A minibinder against a Parcubacteria cyclic-phosphate processing Receiver domain

The target is the Cyclic-phosphate processing Receiver domain-containing protein from the Parcubacteria group.

Target sequence: MKIFLDDQAWGDVREARVPRGWRVAVNFAEFKALIEESYETGDKVEAISFDNDLGEGSGELIEGVEIMKWLSERYPEIFRPEVEITVHSENVEAKRNMLGKIKFWQERVDELIAAKDRPDPWNELKVK

Starting binder: SEEEDLAIVKRLIELADMADERYKETGDNRWFEAYILLRIAAKDFYAGEATQEEALALIREVEQ

Predicted starting complex, target first:
Amino acid sequence: MKIFLDDQAWGDVREARVPRGWRVAVNFAEFKALIEESYETGDKVEAISFDNDLGEGSGELIEGVEIMKWLSERYPEIFRPEVEITVHSENVEAKRNMLGKIKFWQERVDELIAAKDRPDPWNELKVK
Amino acid sequence: SEEEDLAIVKRLIELADMADERYKETGDNRWFEAYILLRIAAKDFYAGEATQEEALALIREVEQ
Repeated sequence: MKIFLDDQAWGDVREARVPRGWRVAVNFAEFKALIEESYETGDKVEAISFDNDLGEGSGELIEGVEIMKWLSERYPEIFRPEVEITVHSENVEAKRNMLGKIKFWQERVDELIAAKDRPDPWNELKVK
Repeated sequence: SEEEDLAIVKRLIELADMADERYKETGDNRWFEAYILLRIAAKDFYAGEATQEEALALIREVEQ
């Protein structure tokens, strides 16, 4: 499974932007559904292409932060080196920032996977 | 001691929540990175997989 995450990939723009054979997610809900389908069906994620740094810069699109937190908590295996993660952005700074986050997670993938199965002290101690 | 361990876990949680808020306010990736490290550290320390020294070192680094 190859996933193209882009909130601008609608209608005619979808056909022009999305590589052939890639699945499209235009928001967090669709992205979650594709990742969960991959795990349910065994169609492993081979590649993800992110649009811009979702939620980077002016504080827009809280979804970008939630997507990254959700992946790191639930499916940290996505950050293993077998998965090709790229950014399809014309904005050089936004692309650099997003790639920096991705690299940070890839460098810590084993720690993220180990932590996934540990008790969550936010829940165990009911601290907020 | 158990009291010290509980205080350390609670401090890691507090700092993680603060880092998440500051990332939402500023868009600064260093706060996002701090959030992720603090979540891992809190889980590891609570599970007995990290030492007090390791947890306190991260707390000091974030508080600077």

The structures and binding effects described here are model predictions, and experiments might show something different.

Trial 1. Asp17Asn and Arg39Trp together are predicted to boost binding greatly over the starting design. In the binder's second helix, Arg39 forms salt bridges with the target's Glu73 and Asp120. Trp39 gives these up, stays against Glu73 and Trp122, and reaches Leu112 and Ala115, so a broad ring plausibly suits this partly nonpolar surface. In the first helix, Asn17 keeps the aspartate's hydrogen bond to target Trp122 and adds one to the Lys128 backbone. Binder Tyr35 also gains a hydrogen bond to Glu73. Neither edit can take sole credit, and both carry forward in the new incumbent, the best design so far.

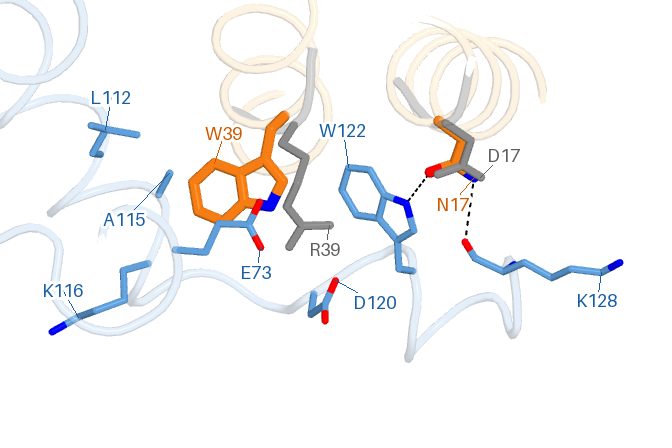
Arg39Trp and Asp17Asn, with old side chains in gray, new ones in orange, and target residues including Glu73, Leu112, Ala115, Trp122 and Lys128 in blue. Throughout, dashed lines are the polar contacts of just the one model drawn; the description keeps to bonds found in a majority of the models.

Trial 2. Lys43Arg scores above the incumbent. This second-helix lysine already donates hydrogen bonds to the target backbone at Ala115 and Arg118, where a helix runs into a loop. Arginine keeps them, adds the Lys116 backbone and forms a salt bridge with Asp120. Its guanidinium group can donate in several directions at once, which probably explains the gain. Arg43 joins the incumbent.

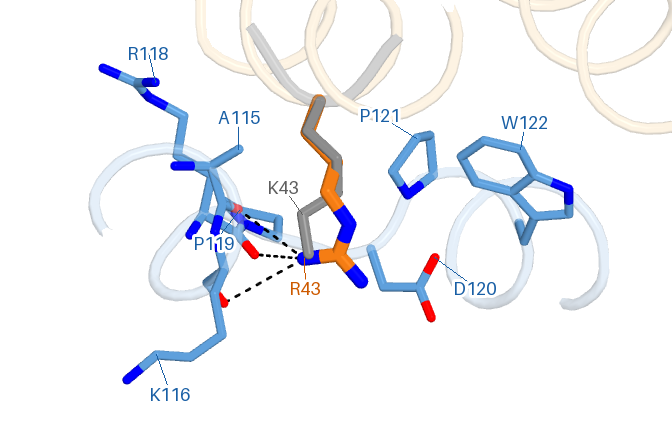
Lys43Arg beside target Ala115, Lys116, Arg118 and Asp120.

Trial 3. With Asn17Phe and Tyr35Leu, predicted binding is much weaker. Phe17 still touches target Trp122 but cannot make the asparagine's hydrogen bond. In the second helix, Tyr35 lies along target Lys69 and bonds to Glu73, whereas the shorter leucine finds no lasting partner. Either loss could be responsible, and both edits are dropped.

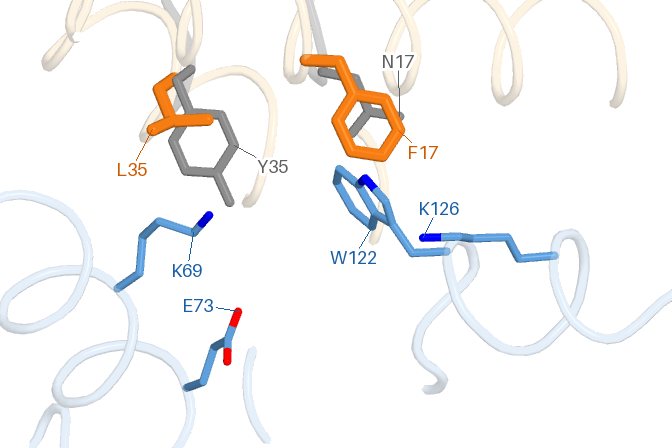
Asn17Phe and Tyr35Leu with target Lys69, Glu73 and Trp122.

Trial 4. Tyr23Asp with Tyr46Leu leaves predicted binding about level. In the first helix, Asp23 trades the ring's contacts with target Val65 and Lys101 for salt bridges to Lys69 and Lys101. In the second, Leu46 keeps the tyrosine's contacts with target Pro119, Pro121 and Glu124 but loses Leu125. Both positions may be tolerant, or a gain may offset a loss. The incumbent stays.

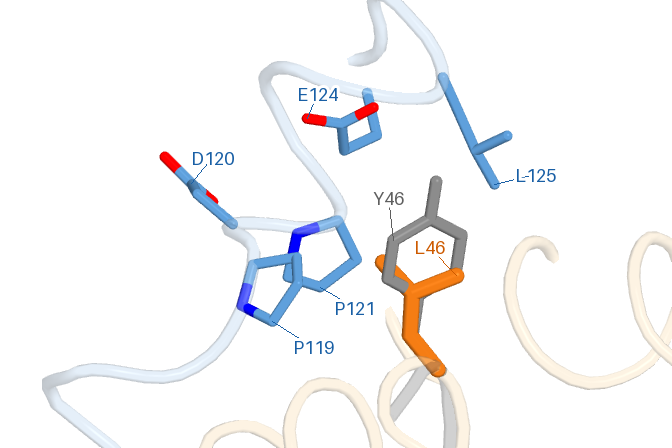
Tyr46Leu beside target Pro119, Pro121, Glu124 and Leu125.

Trial 5. The calculation strongly disfavors Leu6Phe with Trp39Lys. Early in the first helix, Phe6 touches target Leu125 just as leucine does. Lys39 makes a salt bridge with target Glu73 but gives up the tryptophan's contacts with Leu112, Ala115 and Lys116. That lost coverage is the likelier cause, echoing trial 1, although the phenylalanine may contribute. Neither edit is kept.

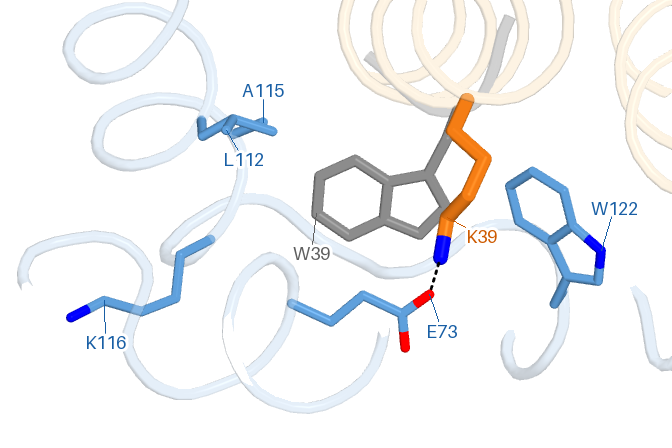
Trp39Lys among target Glu73, Leu112, Ala115, Lys116 and Trp122.

Trial 6. Arg43Glu scores far below the incumbent and is discarded. The binder can no longer be placed reliably on the target, so there are no new contacts to read. Glutamate would put a negative charge beside target Asp120 and the backbone carbonyls that accept the arginine's hydrogen bonds. The series of glutamate, lysine and arginine suggests that this site wants a positively charged donor.

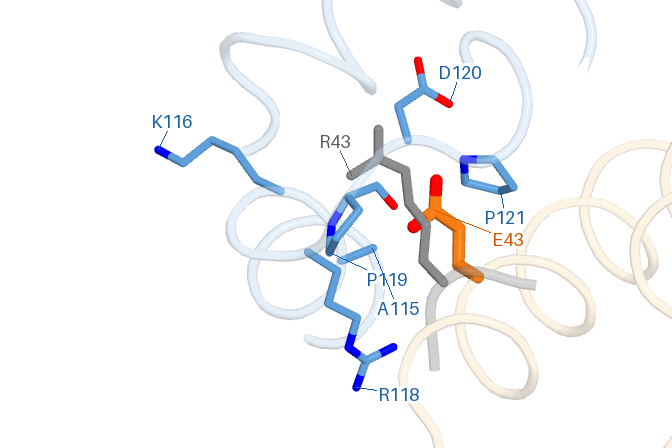
Arg43Glu at target Ala115, Lys116, Arg118 and Asp120.

Trial 7. Phe32Tyr is computed to be highly unfavorable. Early in the second helix, Phe32 nestles among target Val65, Lys101, Phe104 and Trp105. Tyrosine gains a hydrogen bond to Trp105 and a contact with Met68, but leaves Val65 and Phe104. The hydroxyl seems to displace the ring from a largely hydrophobic seat, at a cost the new bond does not repay. Phe32 remains.

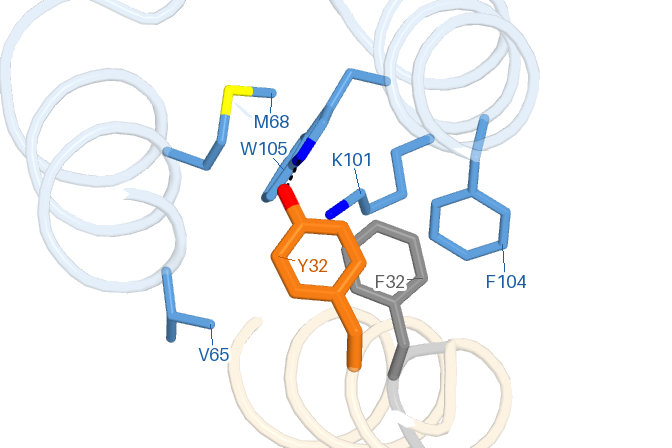
Phe32Tyr among target Val65, Met68, Lys101, Phe104 and Trp105.

Trial 8. Ala16Leu and Tyr35Phe are predicted to diminish binding sharply. Ala16, in the first helix, sits against target Trp122. The larger leucine fails to hold that contact, and binder Asn17 and Ala42 lose theirs with Trp122 too, which suggests crowding. Phe35 stays along target Lys69 but lacks the hydroxyl that bonds to Glu73. The two effects cannot be separated, and the pair is set aside.

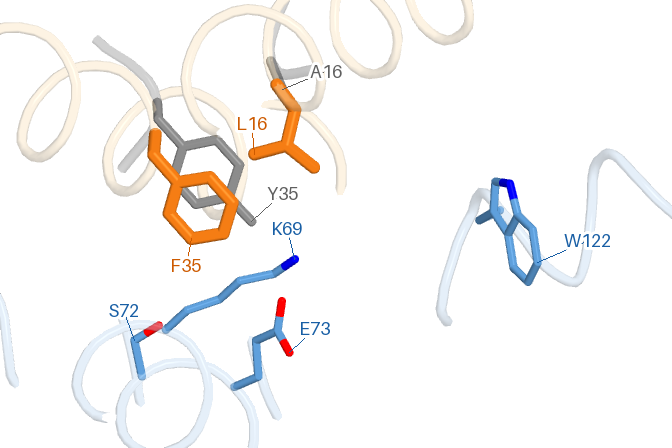
Ala16Leu and Tyr35Phe with target Lys69, Glu73 and Trp122.

Trial 9. Predicted binding is far weaker with Ile13Lys and Trp39Phe, so the incumbent stands. No dependable arrangement of the complex emerges. Ile13, in the first helix, rests on target Pro121 and Trp122, a nonpolar patch where a charge would presumably be costly. Phenylalanine at 39 would also offer less surface than tryptophan, but the damage cannot be assigned to either edit.

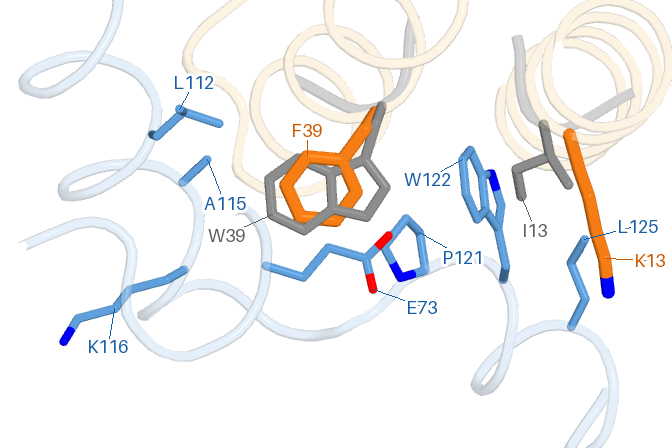
Ile13Lys and Trp39Phe near target Leu112, Ala115, Pro121 and Trp122.

Trial 10. Ile40Trp is heavily disfavored by the calculation and is not kept. Ile40, in the second helix, fits against Glu111, Leu112 and Ala115 of a target helix. With tryptophan here, the binder's placement becomes uncertain. The likely reason is that the indole is too bulky for the space between the helices, even though the same ring is accommodated next door at 39.

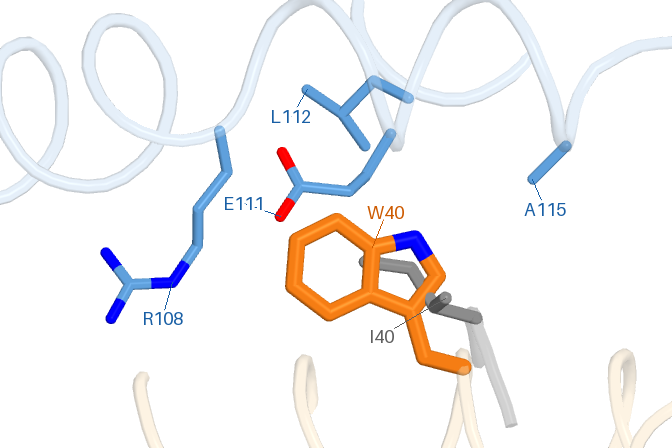
Ile40Trp facing target Arg108, Glu111, Leu112 and Ala115.

Trial 11. Ala42Ile scores below the incumbent. This second-helix alanine touches target Trp122, and isoleucine reaches Pro121 as well. Binder Tyr46 gains a hydrogen bond to target Glu124, but Arg43 loses its contact with Pro121. The branched side chain may intrude on its neighbor's space, though the contacts do not settle the cause. Ala42 stays.

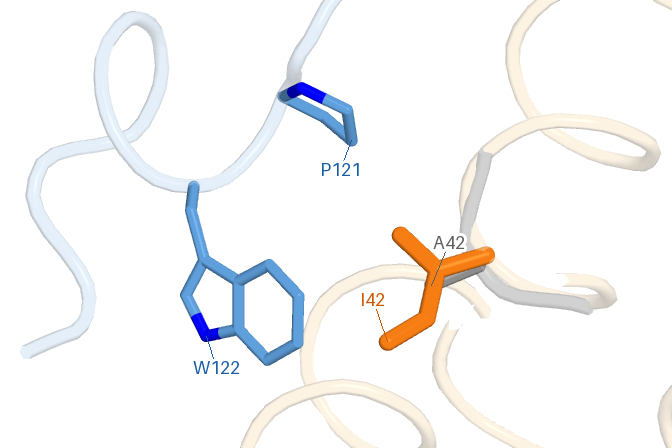
Ala42Ile against target Pro121 and Trp122.

Trial 12. Ile13Val makes no clear difference to predicted binding. Valine preserves the first helix's contacts with target Pro121 and Trp122 and also touches Val127. This patch appears content with either branched hydrophobic side chain. With no gain, the incumbent keeps isoleucine.

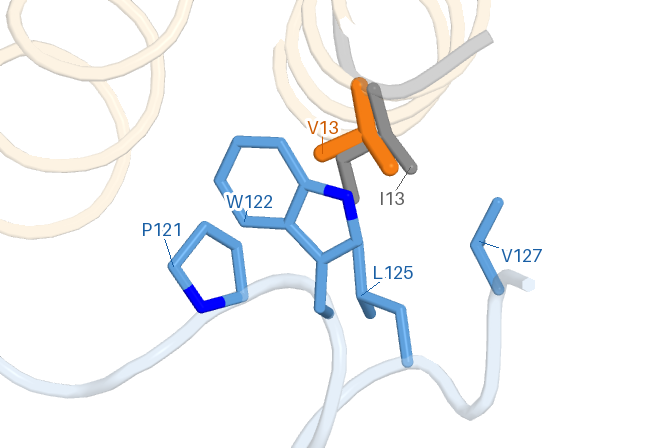
Ile13Val beside target Pro121, Trp122 and Val127.

Trial 13. Phe32Tyr, now paired with Leu37Phe, is computed to be very unfavorable. Tyr32 again bonds to target Trp105, this time losing Val65, Lys101 and Phe104. Further along the second helix, Phe37 meets target Phe104 and Arg108 just as leucine does. The tyrosine is costly on its own in trial 7, so all we learn of Phe37 is that it does not rescue the design. Both are dropped.

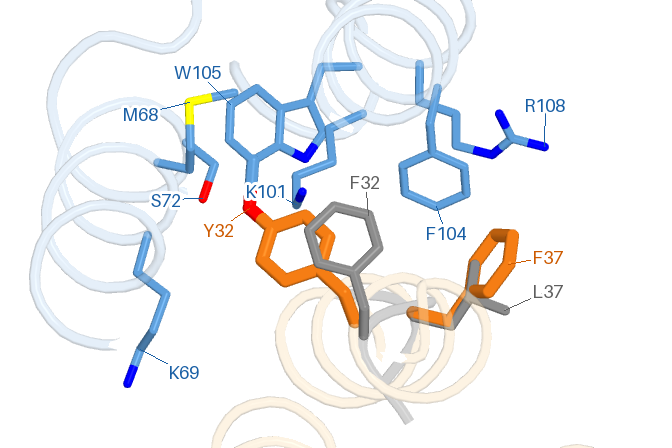
Phe32Tyr and Leu37Phe with target Lys101, Phe104, Trp105 and Arg108.

Trial 14. Leu6Ala with Tyr23Leu is predicted to diminish binding greatly. At one end of the first helix, Ala6 is too short to stay in touch with target Leu125. At the other, Leu23 keeps target Val65 but loses Lys101. Binder Phe32 also slips off Val65 and Phe104, and Ile36 off Trp105. The loss may reflect this wider loosening, and neither edit carries forward.

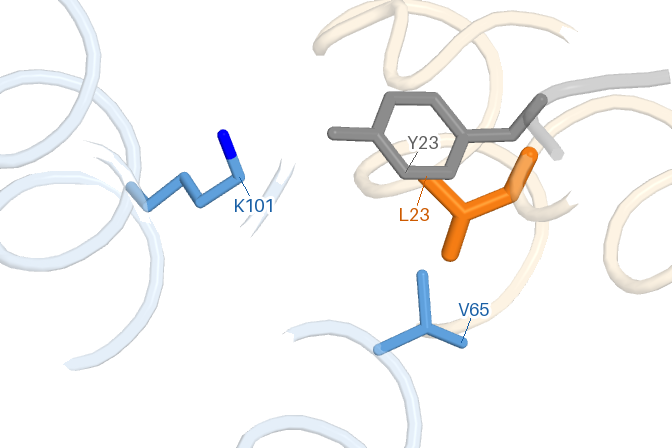
Tyr23Leu near target Val65 and Lys101.

Trial 15. Lys24Arg and Tyr35Phe together score well below the incumbent, which is retained. Late in the first helix, Arg24 gains a salt bridge with target Glu66 but, like the lysine, sits close to the positive Lys69. Phe35 again loses the hydrogen bond to target Glu73. Every design that removes this hydroxyl fares badly, which implicates it, although each carries a second edit.

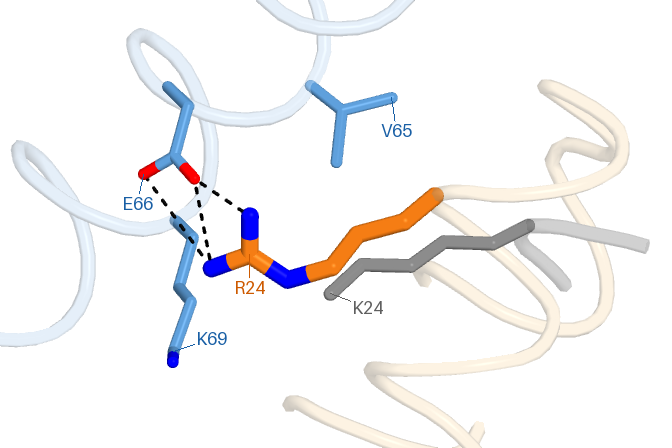
Lys24Arg beside target Val65, Glu66 and Lys69.

Trial 16. With Ala47Asn, predicted binding is much weaker. Ala47, at the end of the second helix, touches target Arg118. Asparagine keeps that contact and adds a hydrogen bond to the Pro119 backbone, while binder Tyr46 loses Pro119 and Ile40 loses Ala115. The larger side chain may nudge the helix out of place, though these small changes hardly explain so large a drop. Alanine is retained.

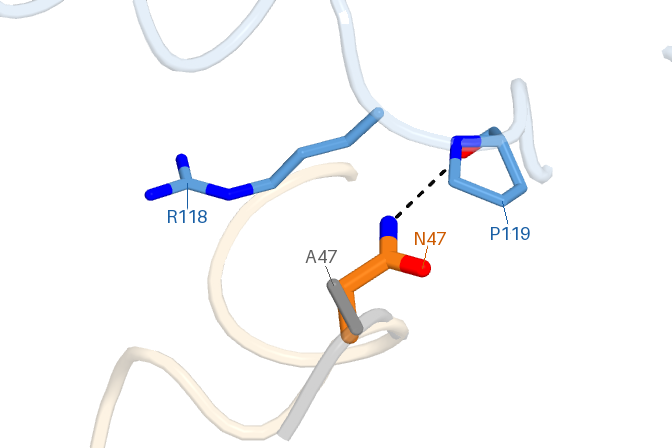
Ala47Asn at target Arg118 and Pro119.

Trial 17. The calculation strongly disfavors Ile13Glu with Glu33Pro, and both are discarded. The modelled complex is too uncertain to show contacts. Glu13 would bring a charge to the nonpolar patch at target Pro121 and Trp122. Proline replaces a glutamate that touches target Phe104 and, lacking a backbone NH, could distort the second helix. Either might be enough.

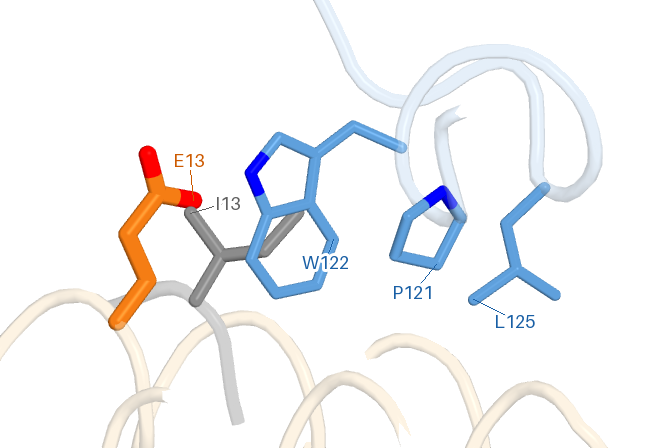
Ile13Glu near target Pro121, Trp122 and Leu125.

Trial 18. Leu6Ile with Glu49Thr is computed to be unfavorable. Isoleucine, which branches closer to the backbone than leucine, does not maintain contact with target Leu125. In the loop after the second helix, Thr49 replaces the glutamate's salt bridge to target Arg118 with a hydrogen bond. Each edit plausibly costs something, and the incumbent is unchanged.

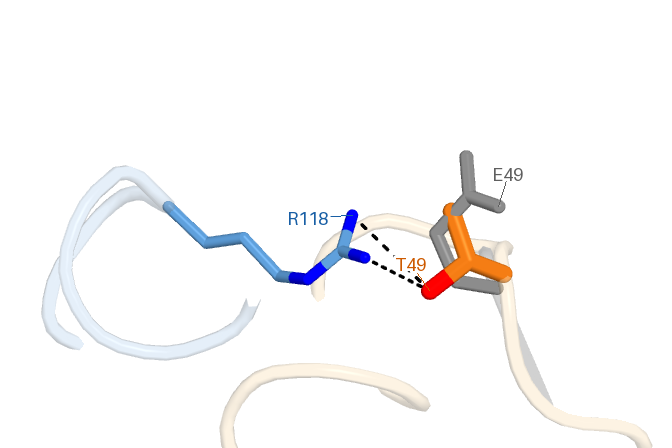
Glu49Thr beside target Arg118.

Trial 19. Leu6Met with Tyr23Gln scores about even with the incumbent. The long, flexible methionine preserves contact with target Leu125. Gln23 only grazes target Val65 and Lys101, and binder Phe32 loses Val65. Taken with trial 4, this suggests that the ring at 23 is dispensable, at least when a polar residue replaces it. Neither edit is adopted.

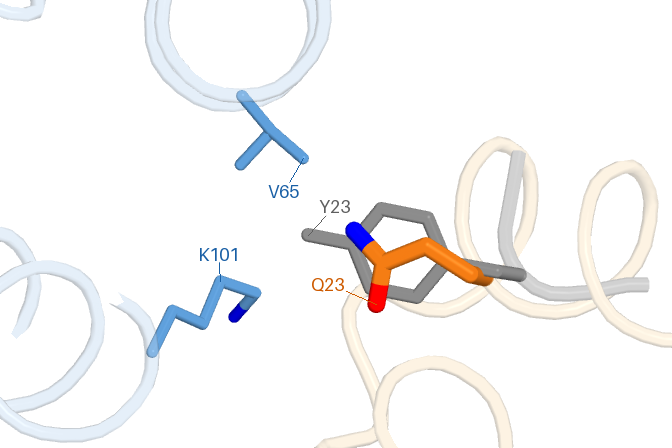
Tyr23Gln near target Val65 and Lys101.

The best design overall is the one from trial 2. It carries Asp17Asn, Arg39Trp and Lys43Arg, is confidently placed on the target, and is predicted to bind far more strongly than the starting design.

Final binder: SEEEDLAIVKRLIELANMADERYKETGDNRWFEAYILLWIAARDFYAGEATQEEALALIREVEQ

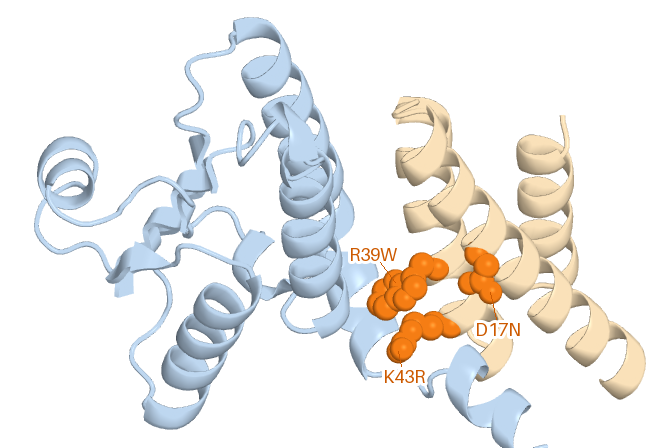
The final complex, with the target in pale blue, the binder in pale orange, and side chains that differ from the start as orange spheres.

The predictions favor a binder whose second helix carries most of the interface. They want arginine at 43 for the target's Asp120 and nearby backbone, and phenylalanine at 32 for the hydrophobic seat by Val65, Phe104 and Trp105. Paired edits also point to tryptophan at 39, spanning target Leu112, Ala115 and Trp122, and to tyrosine at 35, bonding to Glu73. On the first helix, isoleucine or valine at 13 suits target Pro121 and Trp122. More tentatively, the calculations favor asparagine at 17 for Trp122, leucine or methionine at 6 for Leu125, and a loop glutamate at 49 for Arg118. Binder positions 23 and 46 appear to allow some variation.

The predictions argue against a negative charge at 43, a hydroxyl on the ring at 32, tryptophan at 40, and enlarging the alanines at 42 and 47. Charge at 13, bulk at 16 and proline at 33 are also suspect, though none is tested alone. On this target, a new hydrogen bond or salt bridge seldom improves predicted binding when existing close contacts are lost along the way.